The starting design is a nanobody that sits against helices and loops of its target, a lysozyme inhibitor LprI family protein from an unclassified Methylomonas, using all three CDRs and part of its framework.

Starting binder: EVKLVESGGGLVQPGGSLRLSCAASGSTSGLILMGWYRQTPGKQRDLVADITPSGKTNYGDSVKGRFTISRDNTKNTVYLQMNSLKPEDTAVYYCYGITDIPELYWGQGTQVTVSS

Target: MRALFFASLLFSYSRILLAESNCVVPNAHYEDIACAIEAFNSVEGQLNHTYKALFESMGSEDRAKLKEAQLAWVQFRDADTAFAYASSGEEGSLGALISTNHKLDITLERIKQLKGFAMDRTN

This is the structural model for those sequences.
Amino acid sequence: MRALFFASLLFSYSRILLAESNCVVPNAHYEDIACAIEAFNSVEGQLNHTYKALFESMGSEDRAKLKEAQLAWVQFRDADTAFAYASSGEEGSLGALISTNHKLDITLERIKQLKGFAMDRTN
Amino acid sequence: EVKLVESGGGLVQPGGSLRLSCAASGSTSGLILMGWYRQTPGKQRDLVADITPSGKTNYGDSVKGRFTISRDNTKNTVYLQMNSLKPEDTAVYYCYGITDIPELYWGQGTQVTVSS
Repeated sequence: MRALFFASLLFSYSRILLAESNCVVPNAHYEDIACAIEAFNSVEGQLNHTYKALFESMGSEDRAKLKEAQLAWVQFRDADTAFAYASSGEEGSLGALISTNHKLDITLERIKQLKGFAMDRTN
Repeated sequence: EVKLVESGGGLVQPGGSLRLSCAASGSTSGLILMGWYRQTPGKQRDLVADITPSGKTNYGDSVKGRFTISRDNTKNTVYLQMNSLKPEDTAVYYCYGITDIPELYWGQGTQVTVSS
């Protein structure tokens, strides 16, 4: 179930002007919207790192195709997340929690896809 | 991108009142929530209040009945009226805003000190 997504990193950078909060979520659901968004920012950092490593491993023609795919994926992610908020039927922080968890799920899946490309031709 | 600017903090005696403002500028059409957190050094941040564009409000337990959040949609500004202030309300108050994708934005913080 969702309890398997303990992958949240608690280390946040200076964009969060507050002292570190207890954002640990035992049941894999964030109850505080600021914590949920901070967790997503950490996962986005992982995505960007994974993308960069794959990008730098390629020749120029492959780089252009990867960049095009990633730009399209970012647009999809953001639109799908906004739709998840709109379709939730919830206003305020509860709707934002629902959409942030959706964004997290999509982003973790993309990280897996990109890692698969990096490994795809060792066999 | 959204920019948030707080104002109205200061020193006030116990039992007094203070009004904070937070003005949003930039790409504000996507904002779905605005409000305040507060933080005392060495403690976890504490949700104070937030409000939706439709006017739906939420309050932290420690301020319920004493604080009132409101908004002026024409100015993209939210207000926090703080009444019956106590020494335990002393903190840095941070405006925050959330968009529909969602993205989180913070203001610079404004100090509120409740002391005789």

The binder's CDR1 meets target Tyr85, Gly92 and Ser93, CDR2 hydrogen-bonds to target Glu91, and CDR3 rests against target Ile33, Ala34, Ile37 and Thr100. Every structure and outcome here is computed; nothing comes from measurement. Numbering runs sequentially along each chain, not by an antibody scheme. Each mutant is built from and compared with the template, the best binder so far.

Q: Binder Ile32 leans on target Tyr85. Does Ile32 to Tyr improve or worsen binding?

A: It worsens predicted binding. The tyrosine hydrogen-bonds to target Tyr85 and the Gly92 backbone, but the binder shifts, perhaps to accommodate the larger ring.

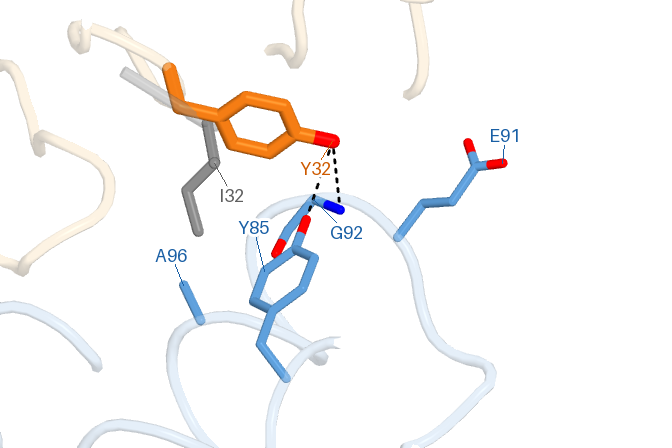
Ile32 to Tyr near target Tyr85 and Gly92, with the old side chain gray, the new orange and target residues blue. Here and below, any dashes link polar atoms that lie close in one sampled model; the text follows the consensus of the predictions, so the two can differ.

Q: Binder Pro102 touches target Ile37 and Thr100. Is binding better with Pro102 to Ala?

A: Yes, it is predicted to be better, and this becomes the template. Alanine keeps only target Thr100, while binder Ile32 gains target Ala96. Removing the proline ring may let the loop settle more comfortably.

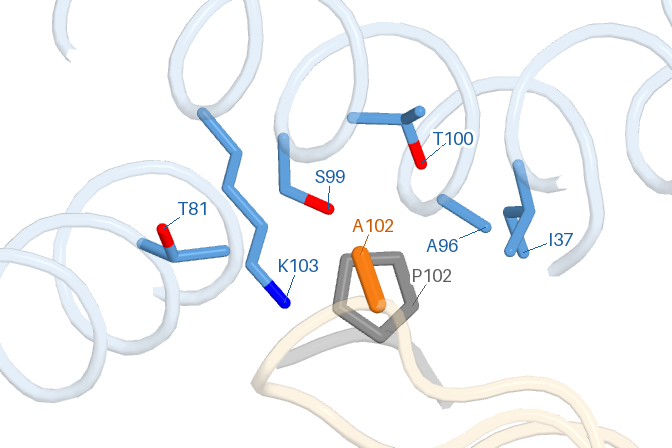
Pro102 to Ala near target Ile37 and Thr100.

Q: Binder Leu33 covers target Gly92 and Ser93, and binder Ser54 hydrogen-bonds to target Glu91. If we introduce Leu33 to Gln and Ser54 to Asp, does binding go down?

A: Yes, predicted binding drops sharply. No reliable placement emerges. Aspartate might repel target Glu91, but either substitution could be responsible.

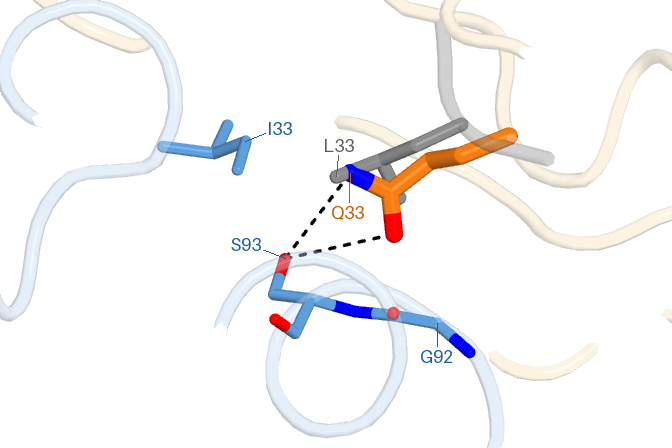
Leu33 to Gln near target Gly92 and Ser93.

Q: Binder Glu103 has no lasting contact, while Leu104 rests on target Ala34 and Ile37. Would Glu103 to Ile with Leu104 to Gln make binding weaker or stronger?

A: Weaker, by prediction. The binder shifts, the isoleucine grazes target Lys103, and the glutamine keeps only target Ile37. A polar amide probably suits this greasy patch less well.

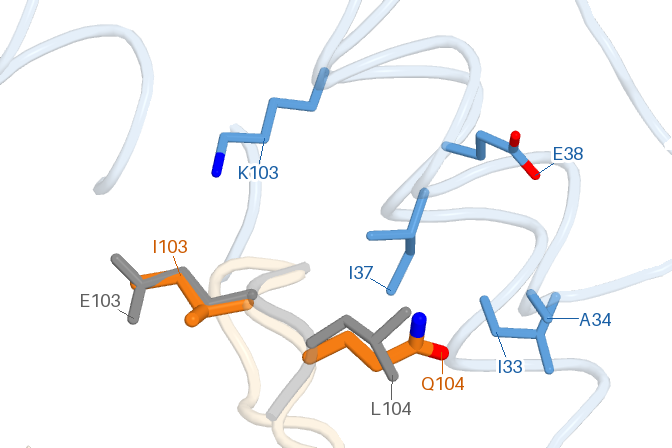
Glu103 to Ile and Leu104 to Gln near target Ala34, Ile37 and Lys103.

Q: Binder Ile32 now touches target Tyr85 and Ala96. Does Ile32 to Gln hurt binding?

A: Yes, it hurts predicted binding badly. Glutamine keeps target Tyr85, which binder Asp100 also reaches, but loses target Ala96. The site seems to prefer a compact hydrophobic side chain.

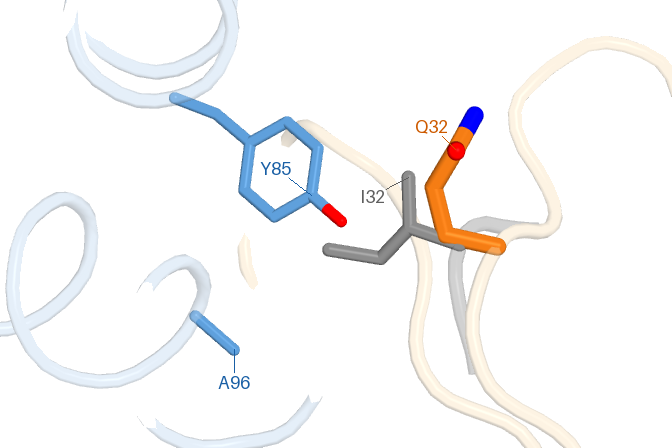
Ile32 to Gln near target Tyr85 and Ala96.

Q: Binder Ile98 contacts target Ile33 and Ile37, and binder Asp100 contacts target Ala82. Do Ile98 to Val and Asp100 to Glu improve or worsen binding?

A: They improve predicted binding, and both join the template. Valine keeps target Ile37, glutamate keeps target Ala82, and binder Gln44 leaves target Asn22. These contacts do not explain the gain.

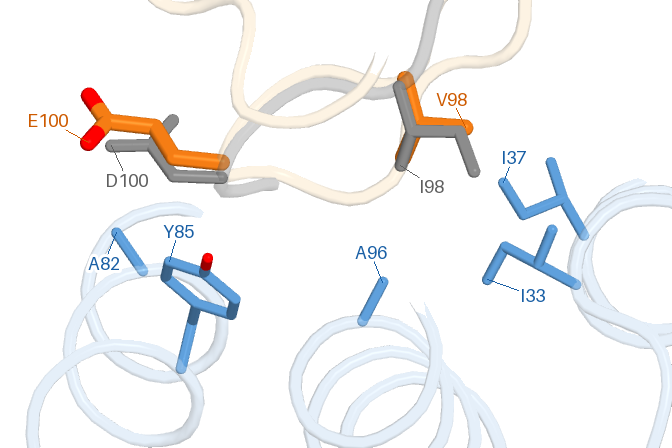
Ile98 to Val and Asp100 to Glu near target Ile33, Ile37 and Ala82.

Q: Binder Ser54 hydrogen-bonds to target Glu91, and binder Leu104 covers target Ala34 and Ile37. Is binding better with Ser54 to Trp and Leu104 to Asp?

A: No, it is predicted to be far worse. Tryptophan touches target Glu91 without the hydrogen bond. Aspartate forms a salt bridge with target Arg15, but puts charge against target Ile37. Both trades may be costly.

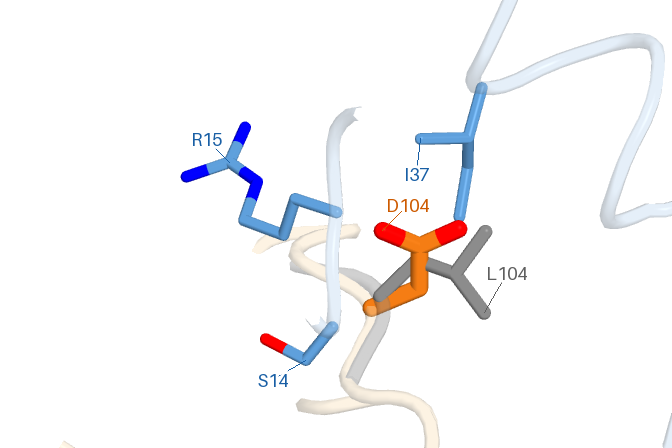
Leu104 to Asp near target Arg15 and Ile37, with the old binder laid onto the new pose.

Q: Binder Leu33 lies on target Gly92 and Ser93, while binder Lys56 touches target Glu91 and hydrogen-bonds to its backbone. If we introduce Leu33 to Glu and Lys56 to Gly, does binding fall?

A: Yes, predicted binding falls steeply, and the binder's position becomes uncertain. Adding negative charge and removing positive charge near target Glu91 is a plausible cause.

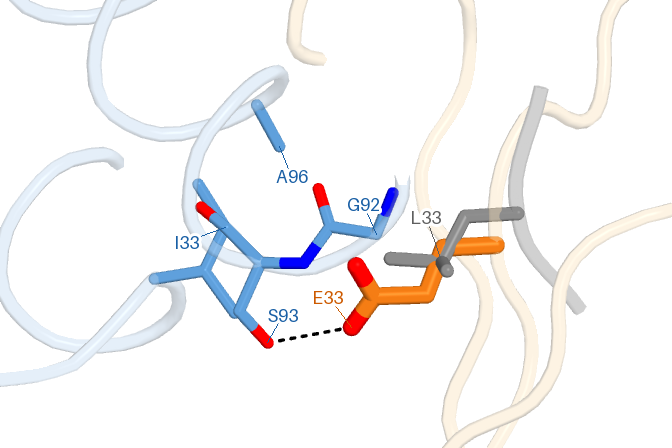
Leu33 to Glu near target Gly92 and Ser93.

Q: Binder Thr52 touches and hydrogen-bonds to target Glu91, and binder Tyr96 brushes target Ile33. Would Thr52 to Gln with Tyr96 to Gln make binding weaker or stronger?

A: Much weaker, by prediction. With no dependable bound arrangement, contacts cannot tell us why.

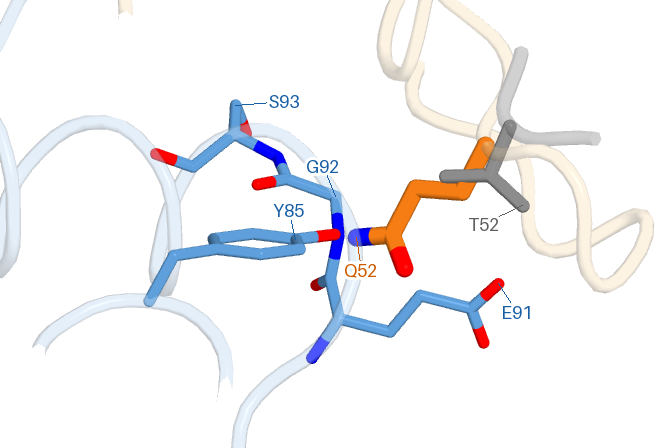
Thr52 to Gln near target Glu91 and Gly92, with the mutant laid onto the template's pose.

Q: Binder Thr52 still holds target Glu91, and binder Leu104 spans target Ala34 and Ile37. Do Thr52 to Val and Leu104 to Phe hurt binding?

A: Yes, the predicted loss is large. Valine touches target Glu91 without a hydrogen bond, and phenylalanine keeps only target Ile37. The binder moves, and its Val98 loses target Ile37. The missing hydroxyl and the added bulk may both matter.

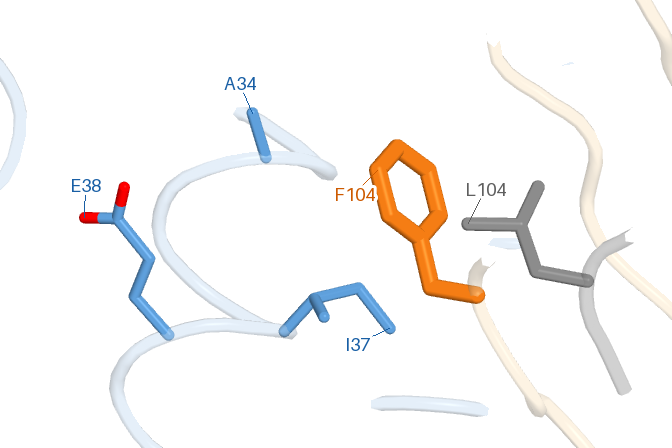
Leu104 to Phe near target Ala34 and Ile37.

Q: Binder Ile101 touches target Asp78 and makes a backbone hydrogen bond to target Lys103. Does Ile101 to Ser improve or worsen binding?

A: It worsens computed binding. Both contacts survive, so the loss may reflect serine burying less nonpolar surface.

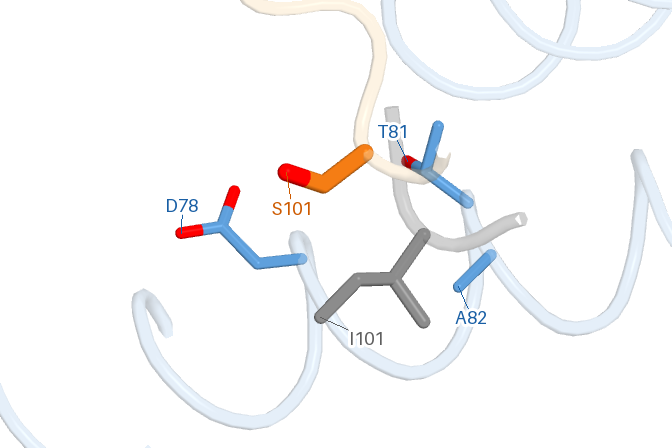
Ile101 to Ser near target Asp78, Thr81 and Ala82.

Q: Binder Asp50 grazes target Ser93, and binder Leu104 sits on target Ala34 and Ile37. Is binding better with Asp50 to Phe and Leu104 to Tyr?

A: No, the prediction is far worse. Phenylalanine meets target Gly92 and Ser93; tyrosine meets target Ile33 and Ile37 and hydrogen-bonds to Thr100. But the binder shifts, and its Tyr37 loses the hydrogen bond to target Asp32. The rings may displace better contacts than they make.

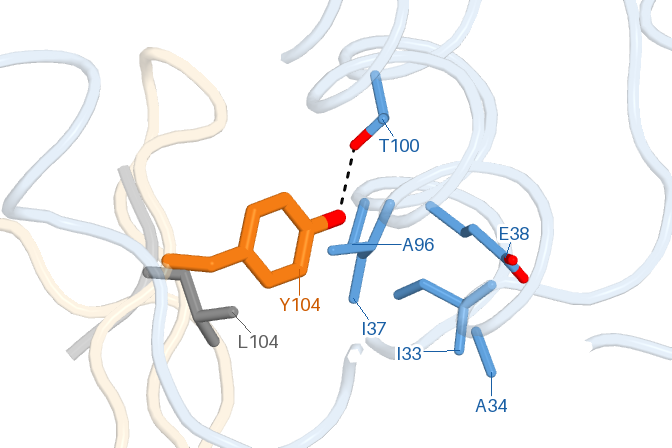
Leu104 to Tyr near target Ile33, Ile37 and Thr100.

Q: Binder Asp50 just reaches target Ser93, and binder Val98 touches target Ile37. If we introduce Asp50 to Lys and Val98 to Met, does binding go down?

A: Yes, predicted binding drops greatly. No trustworthy pose appears, so crowding by the longer side chains is only a guess.

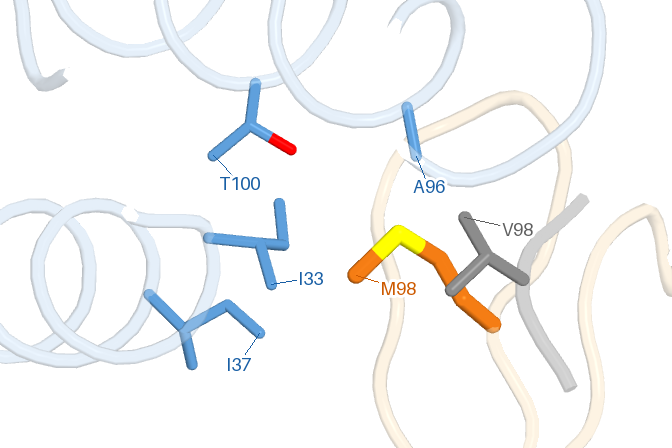
Val98 to Met near target Ile33 and Ile37.

Q: Binder Ile32 contacts target Tyr85 and Ala96, and binder Ile101 contacts target Asp78 and Lys103. Would Ile32 to Asp with Ile101 to Arg make binding weaker or stronger?

A: Far weaker, as modelled. Neither new residue holds a contact, and the binder slides, parting its Thr52 from target Glu91. These charged groups probably favor water over the surfaces the isoleucines cover.

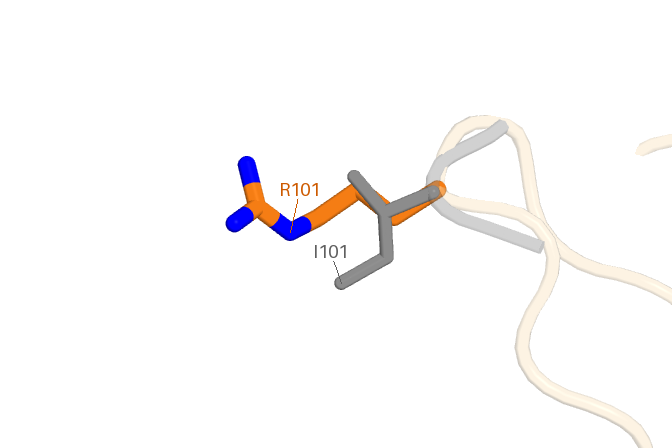
Ile101 to Arg, with the old binder laid onto the new pose and no target residue close enough to draw.

Q: Binder Thr52 hydrogen-bonds to target Glu91, and binder Ala102 touches target Thr100. Do Thr52 to Ser and Ala102 to Ser hurt binding?

A: No, they are predicted to help, and both join the template. Binder Ser52 only brushes target Glu91 and Gly92, while binder Ser102 adds a hydrogen bond to target Thr100. That bond may contribute, though neither substitution is tested alone.

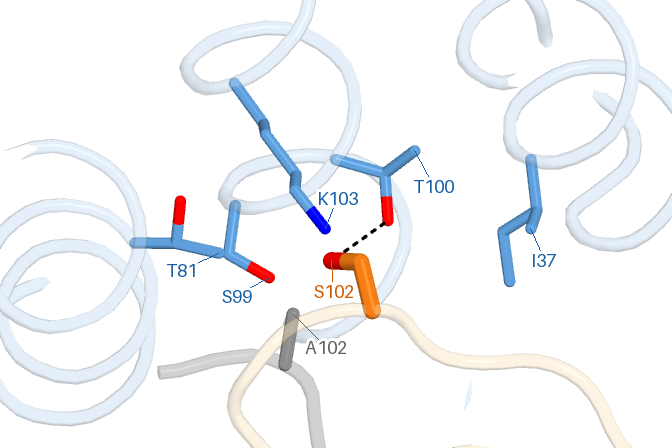
Ala102 to Ser near target Ser99 and Thr100.

Q: Binder Ser102 touches and hydrogen-bonds to target Thr100. Does Ser102 to Asp improve or worsen binding?

A: It greatly worsens predicted binding. Aspartate touches target Ile37 and hydrogen-bonds to target Ser99 and Thr100, yet partly burying its charge probably costs more than those bonds repay.

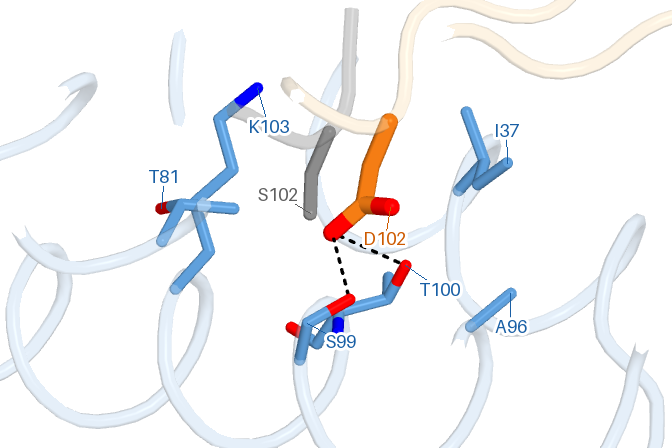
Ser102 to Asp near target Ile37, Ser99 and Thr100.

The best design carries Thr52 to Ser, Ile98 to Val, Asp100 to Glu and Pro102 to Ser. It is predicted to bind far better than the start, with a confidently modelled interface.

Final binder: EVKLVESGGGLVQPGGSLRLSCAASGSTSGLILMGWYRQTPGKQRDLVADISPSGKTNYGDSVKGRFTISRDNTKNTVYLQMNSLKPEDTAVYYCYGVTEISELYWGQGTQVTVSS

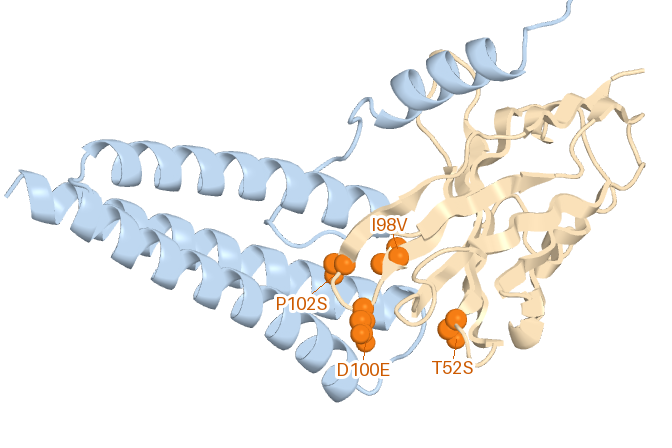
The final complex, target pale blue and binder pale orange, with side chains that differ from the start as orange spheres.

What does this target want? The predictions favor aliphatic binder side chains: Ile32 against target Tyr85 and Ala96, Leu33 over target Gly92 and Ser93, Ile101 beside target Asp78, and Val98 and Leu104 on target Ile37. The evidence at binder positions 33, 98 and 104 comes only from paired substitutions.

They also favor a small, uncharged residue at binder position 102, facing target Thr100, and designs that keep small hydroxyl residues at binder positions 52 and 54, along with Lys56, around target Glu91. Framework Tyr37 and Arg45, never varied, supply a hydrogen bond to target Asp32 and a salt bridge to target Glu38. The predictions disfavor new charges on packed surfaces, added acids near target Glu91, and large rings that accompany a shifted pose, even when they bring extra hydrogen bonds.